Q: The target is a bacterial sporulation protein, with the sequence: MNNCFTQTVSEICGLEATTLITGYKYSVYNGHAVVVEGHKGIAVYNDCNVCFSLKKGKLAVKGSSLSVRCLEKDFAVIVGNIASVAVDNG

The starting nanobody, numbered sequentially along its chain, is: QVQLQESGGGLVQAGGSLRLSCAVSGSGFRFLEVGWYRQAPGKQREFVASIKNSGSTTYRDSVKGRFTISRDNAKNTVYLQMNSLKPEDTAVYYCNALVQSLDEGDWLRMYWGQGTQVTVSS

Folding the sequences together gives this model.
């Protein structure tokens, strides 16, 4: 088992939980899909840009042929050709 | 308040054709993208095709060249023309819409229809 990974995630979650309420997470799969958790909705949606609102800041998924395949209250899946994912903490 | 009603499903022999319709309705909303998903018994729902307000279309690879998605804005209806049907296309087909509320401007939601059965016999 990789103790570095487990220790790092536990430390981040503990510090974040005691000082801040909300987290978000995104995962990029093979440059073709992004899973976003903890979003506050989609602010921009077109073929090249899907921008999520966060509790603090924004998360921009940029690329080509982008489409939302799942959209729930705090969970979304974007597919297409992913060029970048950028976070702007405000 | 948003309603999606699928129609046009049925039983067809392999190689045949069907046209599915999805009538969209609701005041106070703008429809950004409408599409089709399908689900066969015991399998996960899978994407089939979609069309955005821009007219941009996207298809699942296995249906490209056989299925065509189109929109009639006068009737607020999206069509899926399905040609060269195969038994593997047998599923319940669901209409799906990504909508923007005009009352709140910035939030988007997905809505789903009730589904229409397509059965392709060999």
């Amino acid at each position: 088992m990789n103790n570095c990974f487990t220790q790092t995630v536990s430390e981040i979650c503990g510090l974040e939980a005691t000082t801040l309420i909300t987290g978000y997470k995104y995962s990029v799969y093979n440059g073709h899909a992004v899973v976003v958790e903890g979003h506050k909705g989609i602010a921009v949606y077109n073929d090249c840009n899907v921008c999520f609102s966060l509790k603090k800041g924004k998360l921009a998924v940029k690329g080509s042929s982008l489409s939302v395949r799942c959209l729930e209250k705090d969970f979304a899946v974007i597919v297409g050709n992913i060029a970048s994912v950028a976070v702007d903490n405000g | 308040q948003v309603q999606l009603q699928e129609s046009g499903g049925g039983l067809v022999q392999a190689g045949g054709s069907l046209r599915l319709s999805c009538a969209v309705s609701g005041s106070g909303f703008r429809f950004l993208e409408v599409g089709w998903y399908r689900q066969a018994p015991g399998k996960q729902r899978e994407f089939v095709a979609s069309i955005k307000n821009s007219g941009s279309t996207t298809y699942r690879d296995s249906v490209k060249g056989r299925f065509t998605i189109s929109r009639d804005n006068a009737k607020n209806t999206v069509y899926l023309q399905m040609n060269s049907l195969k038994p593997e296309d047998t599923a319940v087909y669901y209409c799906n819409a990504l909508v923007q509320s005009l009352d709140e401007g910035d939030w988007l939601r997905m809505y789903w229809g009730q589904g229409t059965q397509v059965t392709v016999s060999s």

A: All structures and effects discussed here come from a structural model, so they are plausible predictions, not measurements.

Q: With the starting design as the template, what does S50Q do? The binder's S50, in CDR2, has no steady target contact.

A: Predicted binding is unchanged. Q50 hydrogen-bonds to target S67, and binder E33 gains contacts with S67 and V68, but binder K52 stops packing against target Y45 and D47. Gains and losses may cancel, and the template stays.

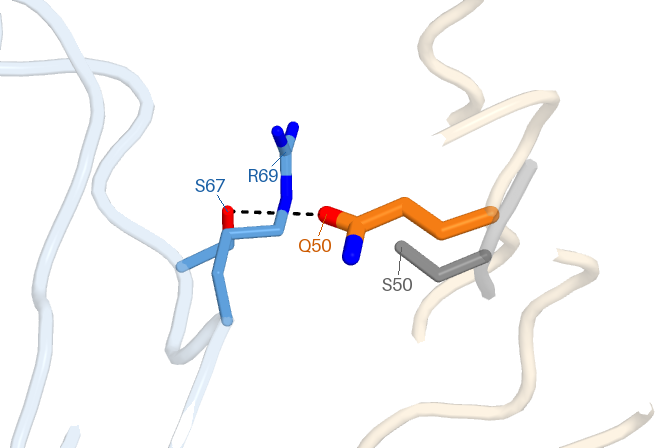
S50Q near target S67 and R69, with the old side chain gray, the new one orange and target residues blue. Dashes in these pictures mark polar contacts in a single prediction; the text goes by what most predictions agree on, which may be fewer bonds.

Q: What about S56R+W107H? S56 in CDR2 grazes target D47, and W107 in CDR3 makes no lasting contact.

A: Predicted binding stays about level, so neither is kept. R56 forms a salt bridge with D47 and H107 brushes target K40 and I42. Binder K52 again loses its packing on Y45 and D47, perhaps offsetting the new charge pair.

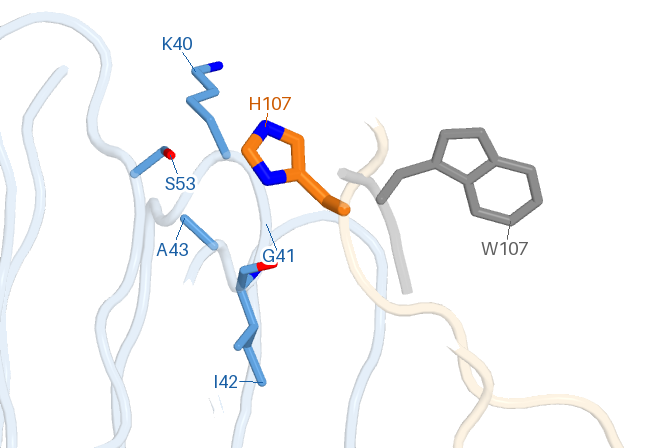
W107H with target K40, G41, I42, A43 and S53.

Q: And K52R? This CDR2 lysine lies against target Y45 and D47, forms a salt bridge with D47 and hydrogen-bonds to the L66 backbone.

A: Predicted binding is weaker. Arginine retains both polar interactions but loses the packing, which suggests that lysine's slimmer shape matters alongside its charge. K52 stays.

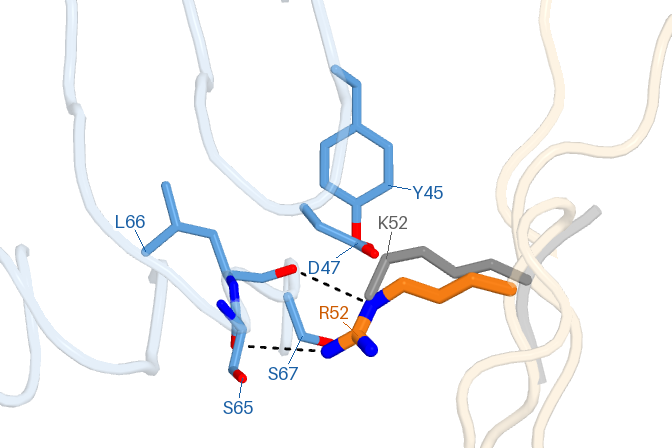
K52R among target Y45, D47, S65, L66 and S67.

Q: How does G28I+L102I+G105P+M110L fare? Of these, only M110 in CDR3 steadily touches the target, along V68, R69, C70 and L71.

A: The predicted stability of the complex is about the same, and the template stands. L110 reaches only C70 and L71, while the other new residues stay off the target. Methionine's wider reach seems dispensable here.

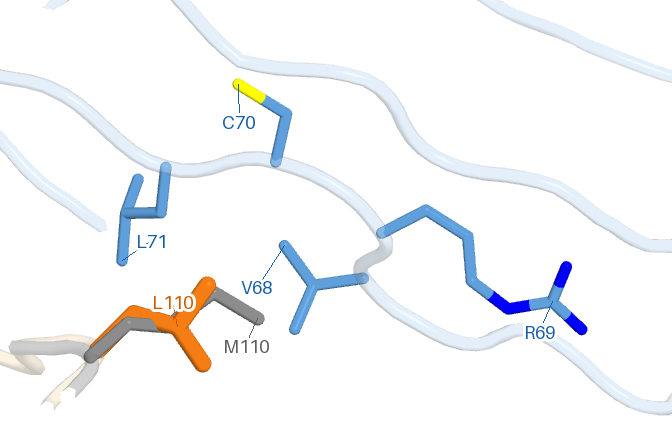
M110L beside target V68, R69, C70 and L71.

Q: L98 in CDR3 rests against target Y45 and V68. What happens with L98F?

A: It is predicted to destabilize the complex, and the model finds no reliable binding arrangement. A rigid ring may be too bulky for the space leucine fills, so L98 remains.

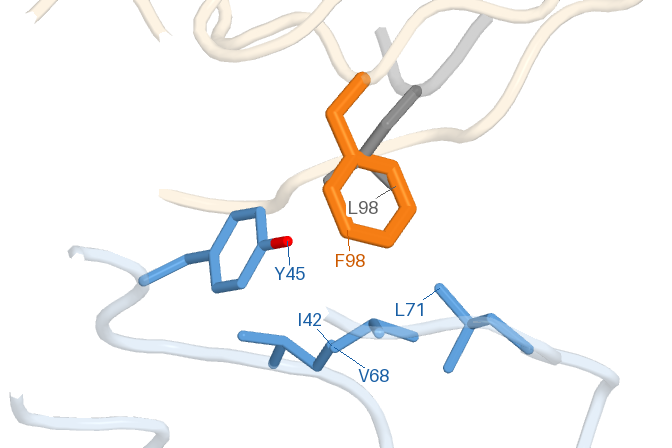
L98F with target I42, Y45, V68 and L71.

Q: What does D106G do? D106 in CDR3 only skims target I42.

A: Predicted binding is unchanged. Glycine skims I42 too, so the acidic side chain appears to add little. The mutation is not adopted.

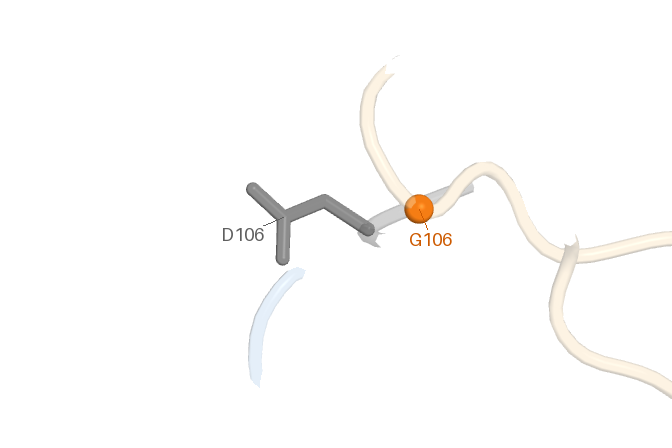
D106G, with no target residue close enough to draw.

Q: What about L32F+T58F+Q100R+W107H? T58 in CDR2 lightly touches target R69, while L32 in CDR1 and Q100 and W107 in CDR3 have no steady contacts.

A: Predicted binding is improved, and this becomes the template. F32 packs against target Y45, F58 covers S65 and S67, and R100 hydrogen-bonds to the A43 backbone. H107 settles against target G41, I42, A43 and S53, hydrogen-bonding to that serine. Binder L108 gains a backbone-to-backbone hydrogen bond with target I42, although K52 and M110 lose some packing.

The rings probably supply broad contact surfaces while CDR3 fastens onto exposed backbone. No single mutation can take the credit, and W107H brought no gain earlier alongside S56R.

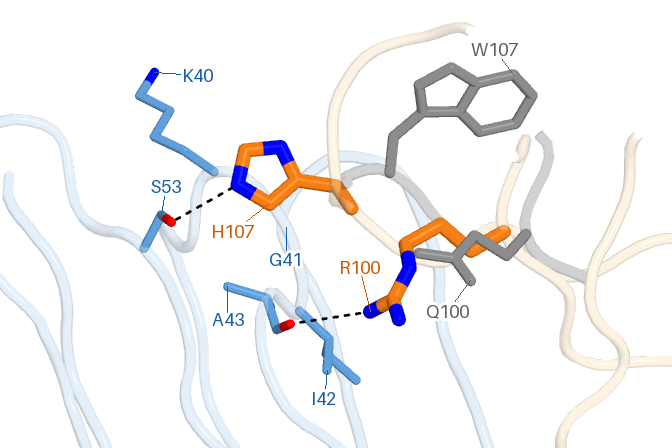
W107H and Q100R with target K40, G41, I42, A43 and S53.

Q: On this template, E33 in CDR1 hydrogen-bonds to target Y45 and S67, and F58 lies over S65 and S67. What does E33M+F58H do?

A: Predicted binding is far weaker, with no dependable placement of the binder. Methionine cannot reproduce glutamate's hydrogen bonds, and histidine is smaller and more polar than phenylalanine. Either could be responsible, and neither is kept.

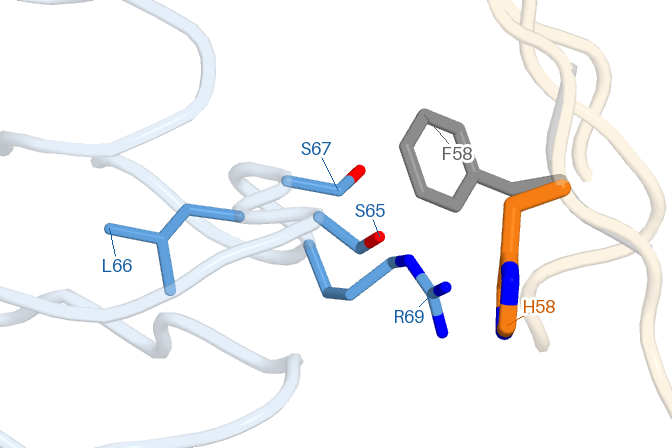
F58H laid onto the template's pose, near target S65, L66, S67 and R69.

Q: And D106P, where the aspartate still just grazes target I42?

A: It is predicted to stabilize the complex and is carried forward. Proline also only grazes I42, but neighboring H107 gains a hydrogen bond to the target's K40 backbone. Proline may stiffen CDR3 in a favorable shape. Flexible glycine brought no gain, though on an earlier template.

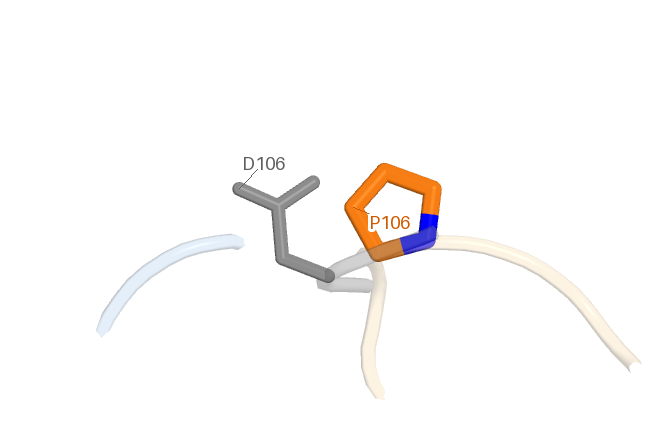
D106P, with no target residue near enough to be shown.

Q: What about E33T? E33 now packs against target S67 and hydrogen-bonds to Y45, S67 and the V68 backbone.

A: Predicted binding is sharply reduced, and no trustworthy pose emerges. Threonine can hydrogen-bond but is short and uncharged. Together with the methionine variant, this suggests the site needs both glutamate's reach and its carboxylate. E33 stays.

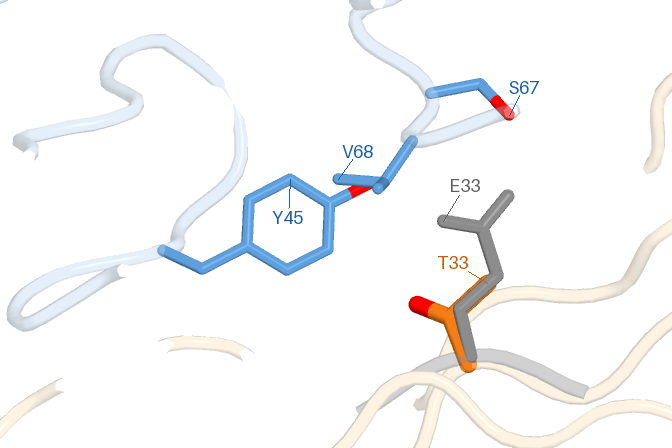
E33T laid onto the template's pose, with target Y45, S67 and V68.

Q: How does R100T+L108R fare? R100 hydrogen-bonds to the target's A43 backbone, while L108 pairs backbones with I42 and nestles against I42 and Y45.

A: The pair is predicted to destabilize the complex greatly, leaving its geometry uncertain. Threonine is probably too short to reach A43, and arginine would put a charge on a hydrophobic patch. Their effects cannot be separated, and both are dropped.

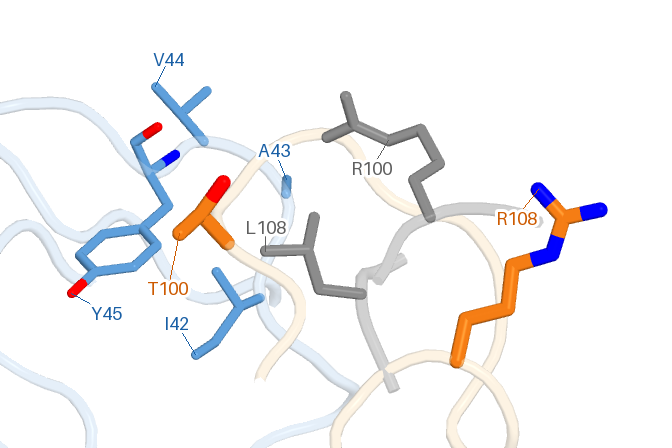
L108R and R100T laid onto the template's pose, beside target I42, A43, V44 and Y45.

Q: What does N53S+S54T+H107L+R109G do? In CDR2, N53 has no steady contact and S54 brushes target D47. In CDR3, H107 sits against target G41 to A43 and S53, hydrogen-bonding to S53 and the K40 backbone, and R109 grazes L71.

A: Predicted binding is much weaker, with no convincing pose, so the template is retained. Leucine cannot make histidine's side-chain hydrogen bonds, which makes H107L a likely cause, though it is not tested alone.

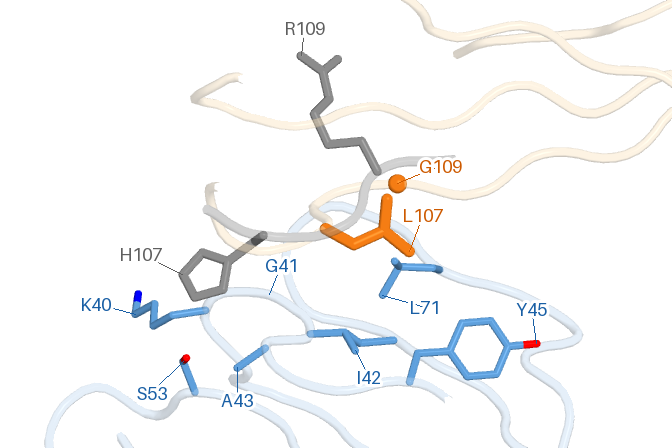
H107L and R109G with target K40, G41, I42, A43, Y45, S53 and L71.

Q: And E104R, at a CDR3 position without lasting target contact?

A: Predicted binding is greatly reduced, and the model cannot place the binder reliably. The contacts do not explain this. Reversing the charge might disturb a loop that already carries R100 and R109. E104 is retained.

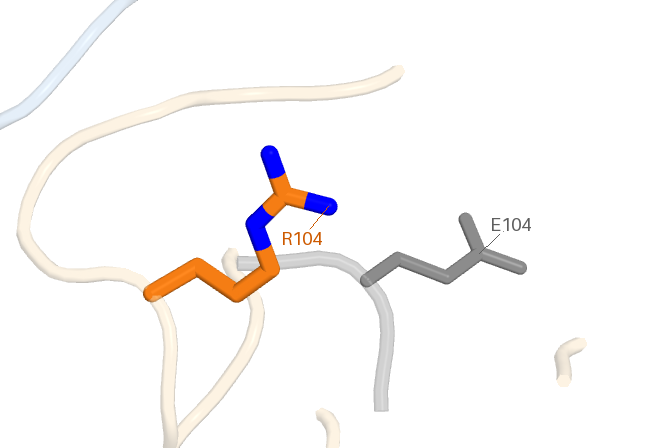
E104R laid onto the template's pose, with no target residue close enough to draw.

Q: What about K52N+M110W? K52 holds target Y45, D47 and the L66 backbone, and M110 now packs against L71.

A: They are predicted to destabilize the complex severely, and no clear pose results. Asparagine cannot form the salt bridge to D47, and tryptophan may crowd L71. Either could account for the loss, and the template stays.

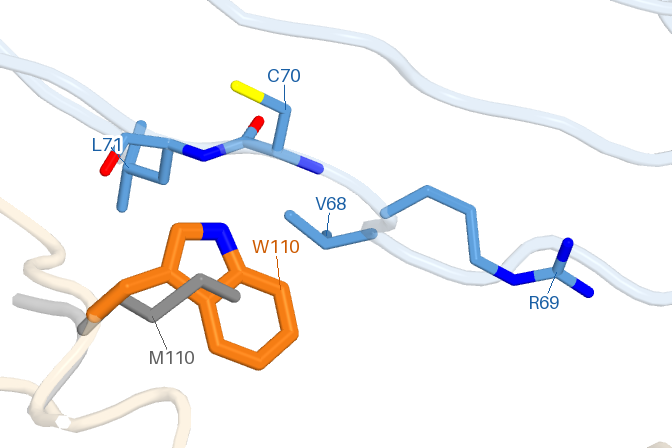
M110W laid onto the template's pose, near target V68, R69, C70 and L71.

Q: How does F31I+R109G fare? F31 in CDR1 makes no steady contact, and R109 only brushes target L71.

A: Predicted binding is stronger, making this the template. I31 stays off the target and G109 still only brushes L71, so the contacts offer no explanation; loop shape may be involved. The result suggests that R109G alone did not cause the earlier loss alongside H107L.

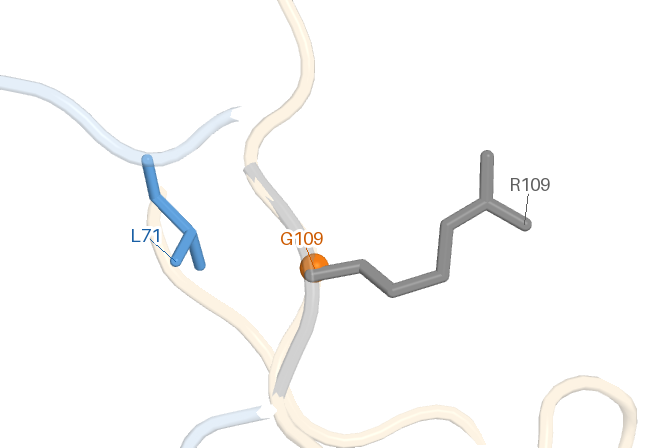
R109G beside target L71.

Q: What does S50H+F58R do? S50 lightly touches target S67, and F58 covers S65 and S67.

A: Predicted binding is far weaker, and neither is kept. H50 only grazes S67 and R69, while R58 brings a positive charge close to target R69. Binder M110 regains V68, but E33 loses its hydrogen bond to S67, framework Y37 loses its bond to the R69 backbone, and K52 slips off Y45. Charge repulsion and loss of the ring plausibly unsettle this area, though H50 may contribute.

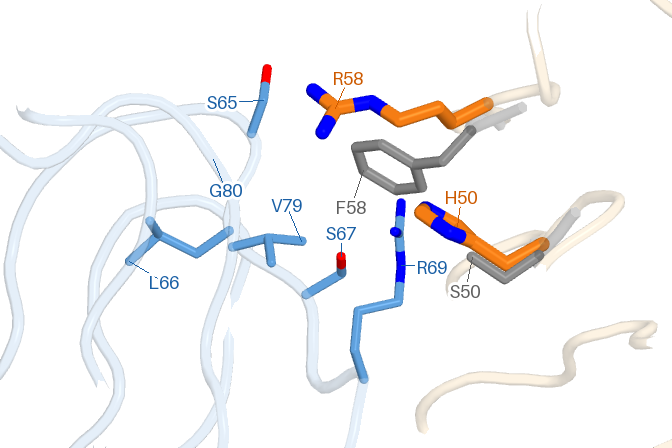
F58R and S50H with target S65, L66, S67 and R69.

Q: Which design is best overall?

A: The one carrying F31I+L32F+T58F+Q100R+D106P+W107H+R109G. Its predicted binding is far stronger than the starting design's, and the model is confident in its interface.

Its sequence is: QVQLQESGGGLVQAGGSLRLSCAVSGSGFRIFEVGWYRQAPGKQREFVASIKNSGSTFYRDSVKGRFTISRDNAKNTVYLQMNSLKPEDTAVYYCNALVRSLDEGPHLGMYWGQGTQVTVSS

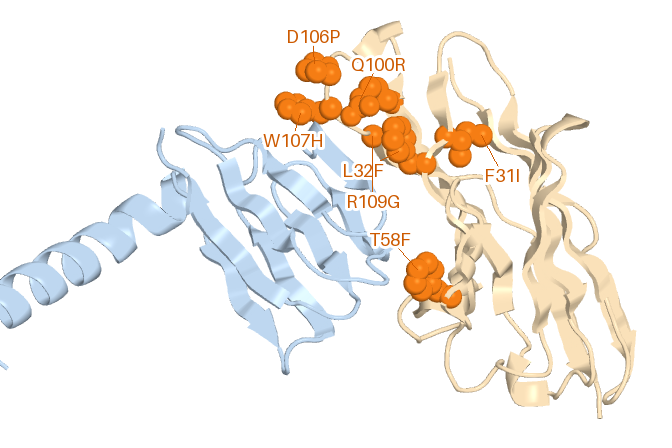
The final complex, with the target pale blue, the binder pale orange and side chains that differ from the start as orange spheres.

Q: What does this target want from a binder?

A: The predictions favor hydrophobic side chains around target Y45, supplied by binder F32, L98 and L108, with precisely placed polar partners nearby. Binder position 33 favors glutamate, reaching target Y45, S67 and V68. Position 52 favors lysine, which pairs with target D47, where binder S54 also hydrogen-bonds. Along the target's S65 to L71 stretch, binder F58 covers the serines, framework Y37 and F47 hold R69, and M110 meets L71.

At the target's K40 to A43 stretch, the predictions favor hydrogen bonds to backbone from binder R100, H107 and L108, with proline at 106 perhaps steadying the loop. They disfavor methionine or threonine at 33, arginine at 52 or 104, and phenylalanine at 98. Less certainly, since these mutations came in groups, they argue against positive charge at 58 or 108 and against losing the hydrogen bonds at 100 and 107.